The target is the chi subunit of DNA polymerase III from Rhodobacterales, part of the bacterial DNA replication machinery. Its site spans helices and loops, mixing hydrophobic side chains with acidic and other polar ones.

Target sequence: MRRVSEVYFYHLTRQRVDQALRPLLSKCLANGWRVVIRGREAAEIQQLDDALWQGPAEEFLPHGLAGAAQEADQPVLLTLEGHEAPHDCLICIGGSAVTADEVLSSKRVCILFQDDNGQHMQNARAQWKSLTEAGIAAKYWSQAQGNWTLQTEKEASNA

Starting minibinder, 94 residues: MRLRDALSPEEVEEFKRLSRELAEIVERELKIEAFARFIVGYVKSEELSKDFMRRMGILLELGRALAKENPRARELYERLKELFEKIERAYERQ

Here is the predicted structure of the unmutated complex.
Amino acid sequence: MRRVSEVYFYHLTRQRVDQALRPLLSKCLANGWRVVIRGREAAEIQQLDDALWQGPAEEFLPHGLAGAAQEADQPVLLTLEGHEAPHDCLICIGGSAVTADEVLSSKRVCILFQDDNGQHMQNARAQWKSLTEAGIAAKYWSQAQGNWTLQTEKEASNA
Amino acid sequence: MRLRDALSPEEVEEFKRLSRELAEIVERELKIEAFARFIVGYVKSEELSKDFMRRMGILLELGRALAKENPRARELYERLKELFEKIERAYERQ
Repeated sequence: MRRVSEVYFYHLTRQRVDQALRPLLSKCLANGWRVVIRGREAAEIQQLDDALWQGPAEEFLPHGLAGAAQEADQPVLLTLEGHEAPHDCLICIGGSAVTADEVLSSKRVCILFQDDNGQHMQNARAQWKSLTEAGIAAKYWSQAQGNWTLQTEKEASNA
Repeated sequence: MRLRDALSPEEVEEFKRLSRELAEIVERELKIEAFARFIVGYVKSEELSKDFMRRMGILLELGRALAKENPRARELYERLKELFEKIERAYERQ
């Protein structure tokens, strides 16, 4: 079956980013995927690292920060924009951007953004526009009614 | 500081082998995906950092939980605990 490169937009209205990430990361890891999480601000990435350490040890998600000696062995790698690392899945947080080429070279791209009536939502709208104008298939998920529900989608096209 | 600053050469190789084996049991029994690869990355680097100590702490905590019902995990946990106590003492002195 031909792989269809898609980007998934997750509009968070009920959870912190770390809470939304946990089930997503669990699914990625169960697929055997290497995950890169990309953020814009070092403080935000450090806060995510701290948050992923919380909880019972039996629920631990193996992860680490980019730049350490163990980077190549991390199943989930926390990075900033501009850091290149091999991955199957790219997850963008904090308004970080992804290019159409990155979507096409990944098995999955996810963009998580908070409902801030501001820069995060503006960045998500700009990314939707740029990626769909480039012909990338996209799906938009919202949790406004509790569970994640598909709100809008755009099929792949010849740009 | 490095593992060889806290352990003999023979103990370093033992620590690496036992850590990998216990992590494999943890991954299989507790379904913590990619856990063995994650642990192996830390032990092969041999650097004793705050991050290393946290990761080995998780391995030992999970190994202790498994030791109650898994005889091999118990054997690995008990020996690794002894080696890790040497590592902790060395790390705390730097």

Every structure and outcome here is predicted, with no input from binding measurements. Each candidate makes swaps in the baseline, the best binder so far.

## Candidate 1: E61I

Binder E61, in helix 3, rests against target A57. Engineered into the starting design, E61I is predicted to tighten binding, and it is carried forward.

Isoleucine only grazes A57, so direct packing does not explain the gain. Elsewhere, binder R55 gains a salt bridge to target D49, and binder Y42 replaces S45 in hydrogen bonding to target Q70.

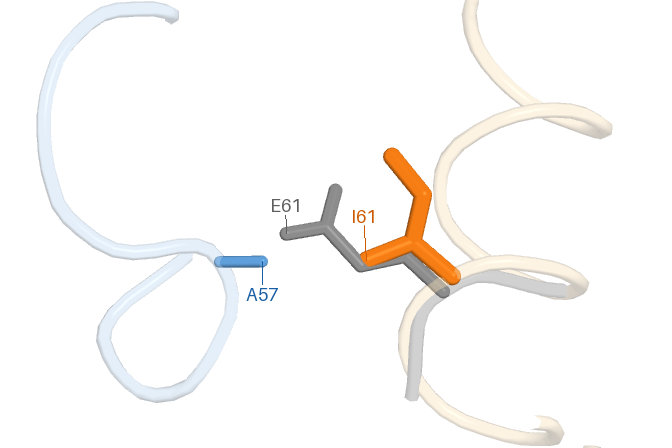
E61I beside target A57, with the old side chain gray, the new one orange and the target blue. These views use one predicted model apiece and draw its polar contacts as dashes; the discussion ignores those that don't recur across predictions.

## Candidate 2: I32V, G41S, K44R, L62K

Binder I32 contacts target E58 and P62, while binder G41 skims target Q70 and D73. Binder K44 pairs with that aspartate, and binder L62 lies against target A57 and E58. Together, the swaps probably impair binding severely, so the baseline stays.

S41 adds a hydrogen bond to target Q74 and R44 keeps the salt bridge. However, V32 loses target E58, and K62 trades packing for a hydrogen bond to the target A57 backbone. Lost nonpolar contact may outweigh the polar gains, though no swap is isolated.

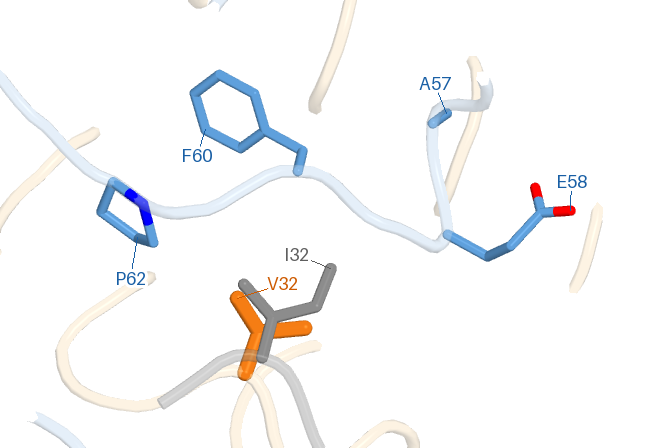
I32V with target A57, E58, F60 and P62.

## Candidate 3: R54I

Binder R54, in helix 3, leans on target W53. It would seem that R54I leaves predicted affinity far lower, and it is dropped.

Isoleucine still meets W53, but binder R55 loses its salt bridge to target D49, and binder Y42 its hydrogen bond to target Q70. A long, positive side chain may suit this partly acidic surface better than a branched hydrocarbon.

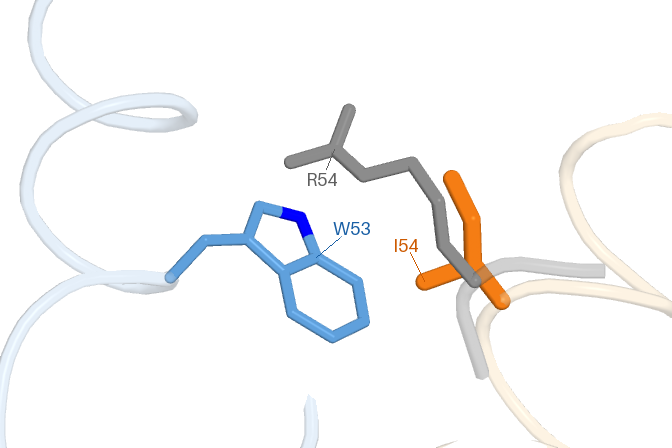
R54I beside target W53.

## Candidate 4: I61R

Binder I61 makes only light contact with target A57. I61R, when placed in the baseline, shifts modelled binding unfavorably, so isoleucine stays.

Arginine touches A57 just as lightly. Binder F38 loses target H63, while binder F35 and I58 gain target P62 and A57, respectively. These mixed changes offer no clear explanation.

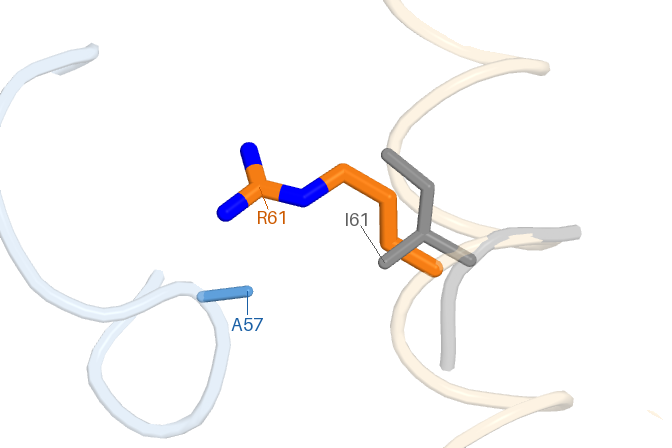
I61R beside target A57.

## Candidate 5: G41P

Binder G41, in helix 2, scarcely reaches target Q70 and D73. G41P in the binder strengthens computed binding and joins the baseline.

The proline ring settles against both residues, plausibly filling space that glycine leaves empty and stiffening the backbone. Binder F38 moves from target Q74 and P75 to W53, and binder R54 gains a salt bridge to target D49. Binder R55 takes over from Y42 in hydrogen bonding to target Q74.

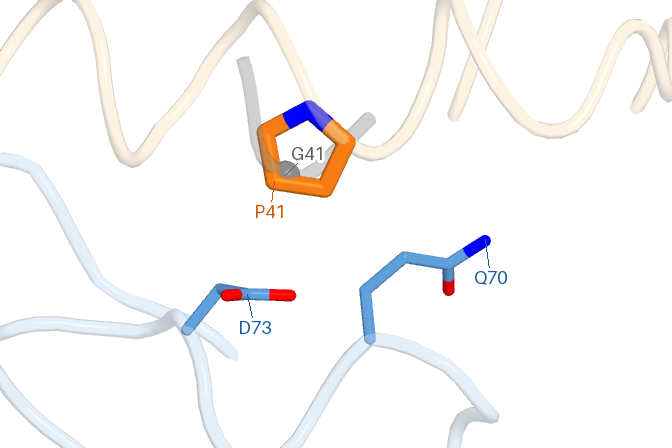
G41P with target Q70 and D73.

## Candidate 6: F35Y, F38Y, R54S, R55F

Binder F35 contacts target P62, and binder F38 nestles among target W53, F60, P62 and H63. Binder R54 engages target D49 and W53, while binder R55 hydrogen bonds to target Q74 and the H63 backbone. With these swaps, affinity is expected to fall sharply, and none is kept.

The binder can no longer be placed reliably, so its new contacts are unknown. Burying hydroxyls and removing the arginines' polar bonds could each be costly.

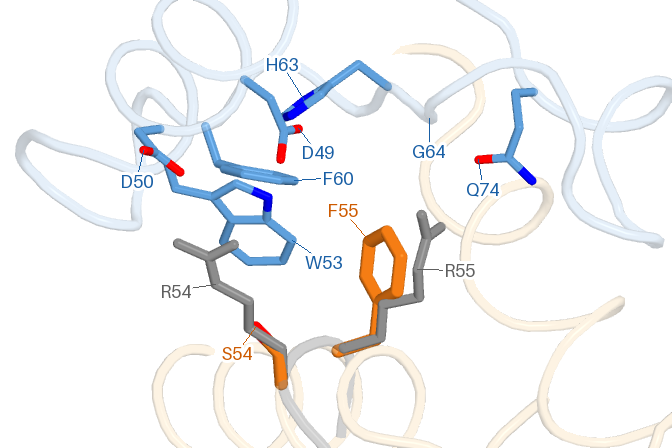
R54S and R55F laid onto the baseline's pose, near target D49, W53, H63 and Q74.

## Candidate 7: I61K

Binder I61 still just brushes target A57. Engineered into the baseline, I61K roughly preserves predicted binding and is not adopted.

Lysine sits more fully against A57, without evident benefit. Since lysine is tolerated where arginine fared worse on an earlier baseline, neither charge nor hydrophobicity alone explains this position.

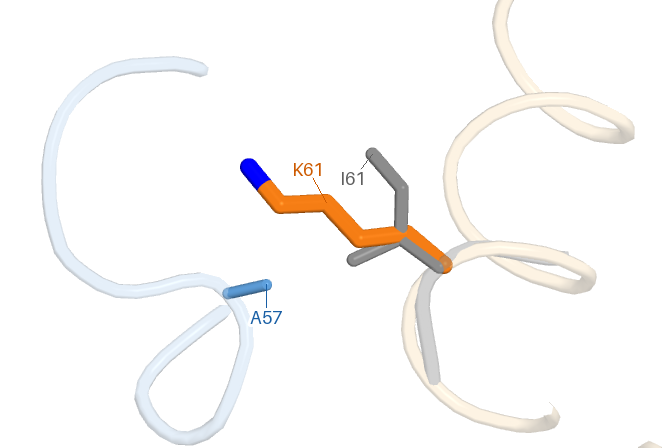
I61K beside target A57.

## Candidate 8: E33P, A34L, M56Q, A65E

In the binder's loop, E33 touches target L29 and A30, and A34 touches target P75. In its helix 3, M56 has no lasting target contact and A65 grazes target E58. The combination probably impairs binding and is discarded.

P33 keeps only target L29, L34 retains target P75, and Q56 stays uninvolved. E65 brings negative charge close to target E58, which also loses binder I32. Repulsion is a plausible cause, but cannot be separated from the loop swaps.

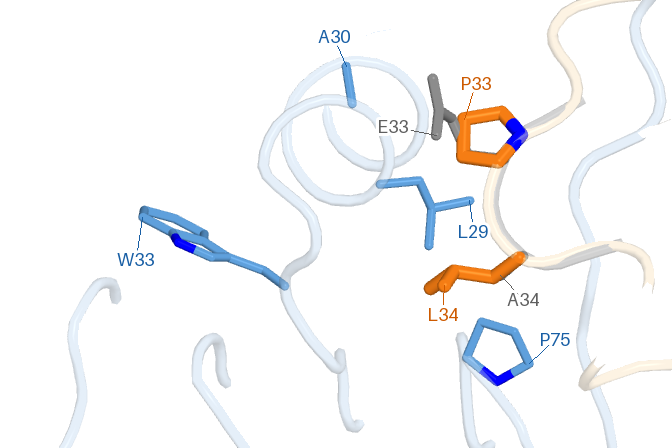
E33P and A34L with target L29, A30, W33 and P75.

## Candidate 9: A65M

Binder A65 lies just within reach of target E58. It would seem that A65M leaves computed affinity about where it was, so the baseline keeps alanine.

The longer methionine rests against E58, but nonpolar contact with a charged loop residue may be worth little.

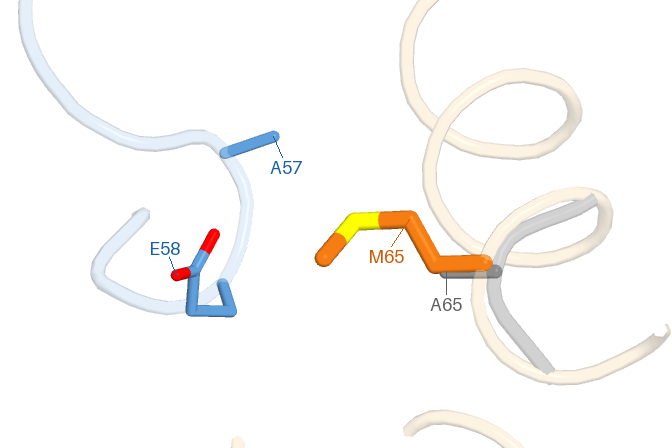
A65M with target A57 and E58.

## Candidate 10: E33S

Binder E33 lies across target L29 and A30. E33S, when placed in the baseline, leaves predicted binding essentially unchanged and is not retained.

Serine keeps L29 and gives up A30, suggesting that neither glutamate's charge nor its reach matters much here.

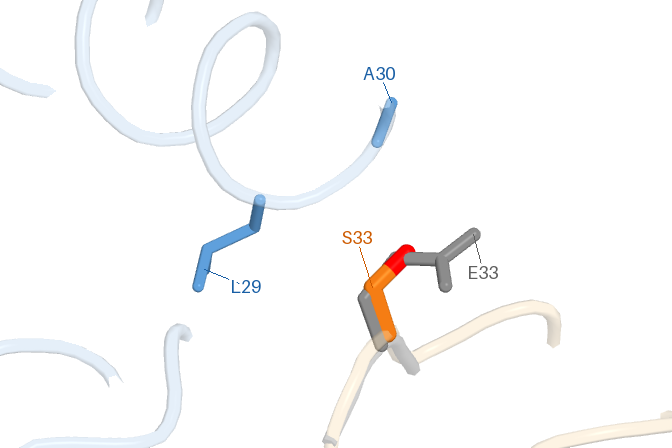
E33S with target L29 and A30.

## Candidate 11: E33P, A34L, R37A, P41G

Binder E33 and A34 cover target L29, A30 and P75. Binder R37, despite sitting near the like-charged target R34, contacts target P75 and hydrogen bonds to the D73 backbone. Binder P41 rests on target Q70 and D73. These swaps greatly weaken modelled binding, and the baseline stands.

P33 and L34 behave as in candidate 8. A37 touches target D73 without the hydrogen bond, and G41 gives up proline's snug fit. These helix 2 losses may explain the larger drop, though their shares are unknown.

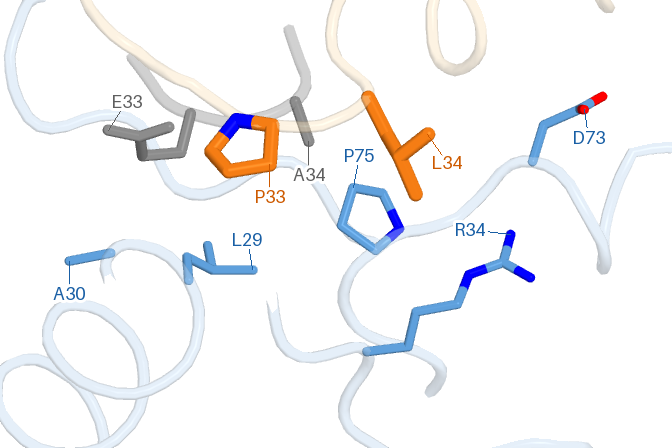
E33P and A34L with target L29, A30, R34, D73 and P75.

## Candidate 12: R37F

Binder R37, in helix 2, bonds to the target D73 backbone and leans on target P75. With R37F, affinity will probably decrease, so arginine stays.

Phenylalanine merely skims target D73 and Q74, and its ring cannot replace the hydrogen bond. That loss seems to outweigh any relief from repulsion by target R34.

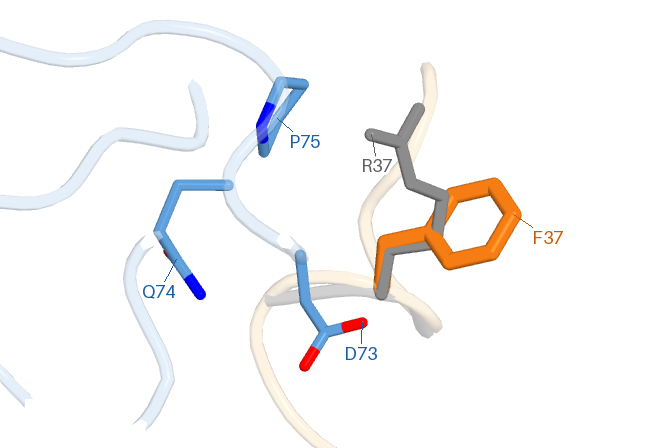
R37F with target D73, Q74 and P75.

## Candidate 13: L30E, E33N, F35E, R54K

Binder L30, in helix 1, brushes target E58, and binder E33 meets target L29 and A30. Binder F35 covers target P62, while binder R54 engages target D49 and W53. Engineered into the baseline, the swaps are predicted to loosen binding greatly and are dropped.

No dependable bound arrangement emerges. The new glutamates may be repelled by target E58, and F35E removes an aromatic partner for target P62, but individual effects are unresolved.

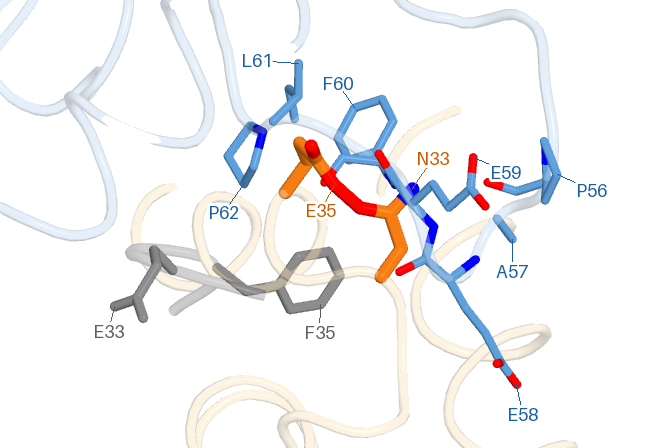
E33N and F35E laid onto the baseline's pose, near target E58, E59, F60 and P62.

## Candidate 14: R37K, P41H, I58W, L62R

Binder R37 and P41 together engage target Q70, D73 and P75. Binder I58 sits on target W53 and F60, and binder L62 on target A57 and E58. This set probably impairs binding greatly, leaving the baseline in place.

The modelled placement is too uncertain to assign contacts. Histidine and tryptophan may crowd spaces suited to smaller side chains, although any of the swaps could contribute.

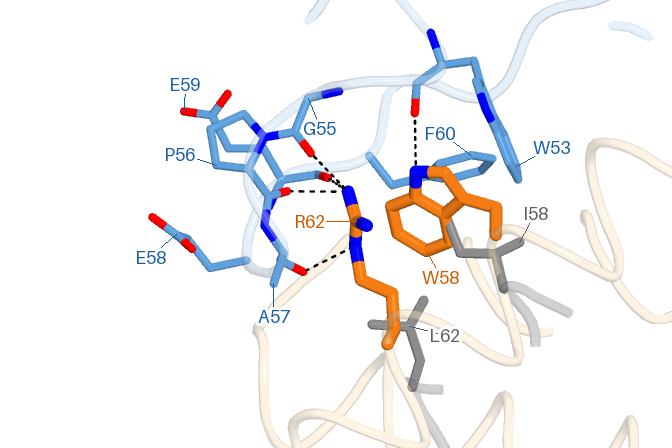
I58W and L62R with target W53, A57, E58 and F60.

## Candidate 15: A34G, I58L, A65M, I87V

Binder A34 contacts target P75, binder I58 covers target W53 and F60, and binder A65 grazes target E58. Binder I87, in helix 4, has no consistent target contact. It would seem that these swaps leave predicted affinity higher, and all are carried forward.

L58 adds target A57 to isoleucine's contacts. G34 lightly touches target P62 and P75, M65 only skims target E58, and V87 remains uninvolved. Binder R37 gains a backbone hydrogen bond to target Q74, while binder E33 loses target A30 and binder R54 its bridge to target D49. Leucine's fit or a more flexible loop may help, but neither is tested alone.

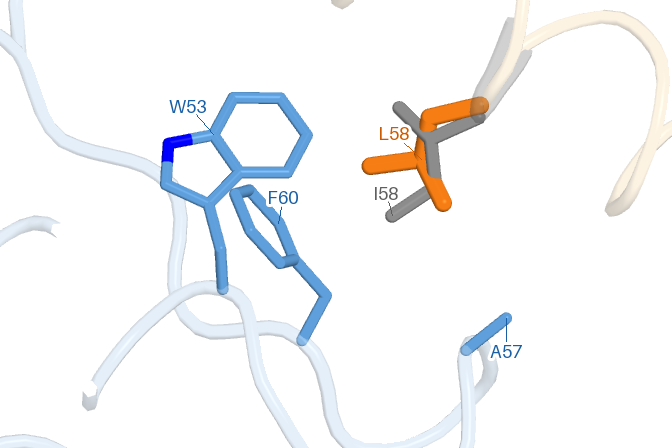
I58L with target W53, A57 and F60.

## The resulting design

Candidate 15 is the overall best, with predicted binding far better than the start's. It carries A34G, G41P, I58L, E61I, A65M and I87V.

Final sequence: MRLRDALSPEEVEEFKRLSRELAEIVERELKIEGFARFIVPYVKSEELSKDFMRRMGLLLILGRMLAKENPRARELYERLKELFEKVERAYERQ

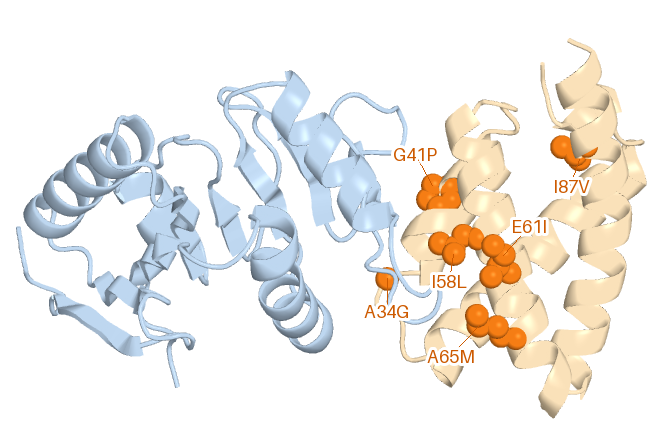
The final complex, with the target pale blue, the binder pale orange and side chains that differ from the start as orange spheres.

## What the target wants

The predictions favor a nonpolar core over target W53, A57, F60 and P62: phenylalanines at binder positions 35 and 38, with aliphatic side chains at 32, 58 and 62. This rests on contacts and grouped swaps, so individual requirements remain uncertain.

Single swaps support proline at binder 41 against target Q70 and D73, arginine at 37 near target D73 to P75, and arginine at 54 beside target W53. Binder Y42 and R55 supply hydrogen bonds to target Q70, Q74 and the H63 backbone. Binder position 61 favors isoleucine or lysine, while 33 tolerates serine and 65 methionine.

The predictions disfavor hydrophobic replacements for the interface arginines. More tentatively, they argue against new acidic residues near target E58, and against polar or oversized side chains in the core.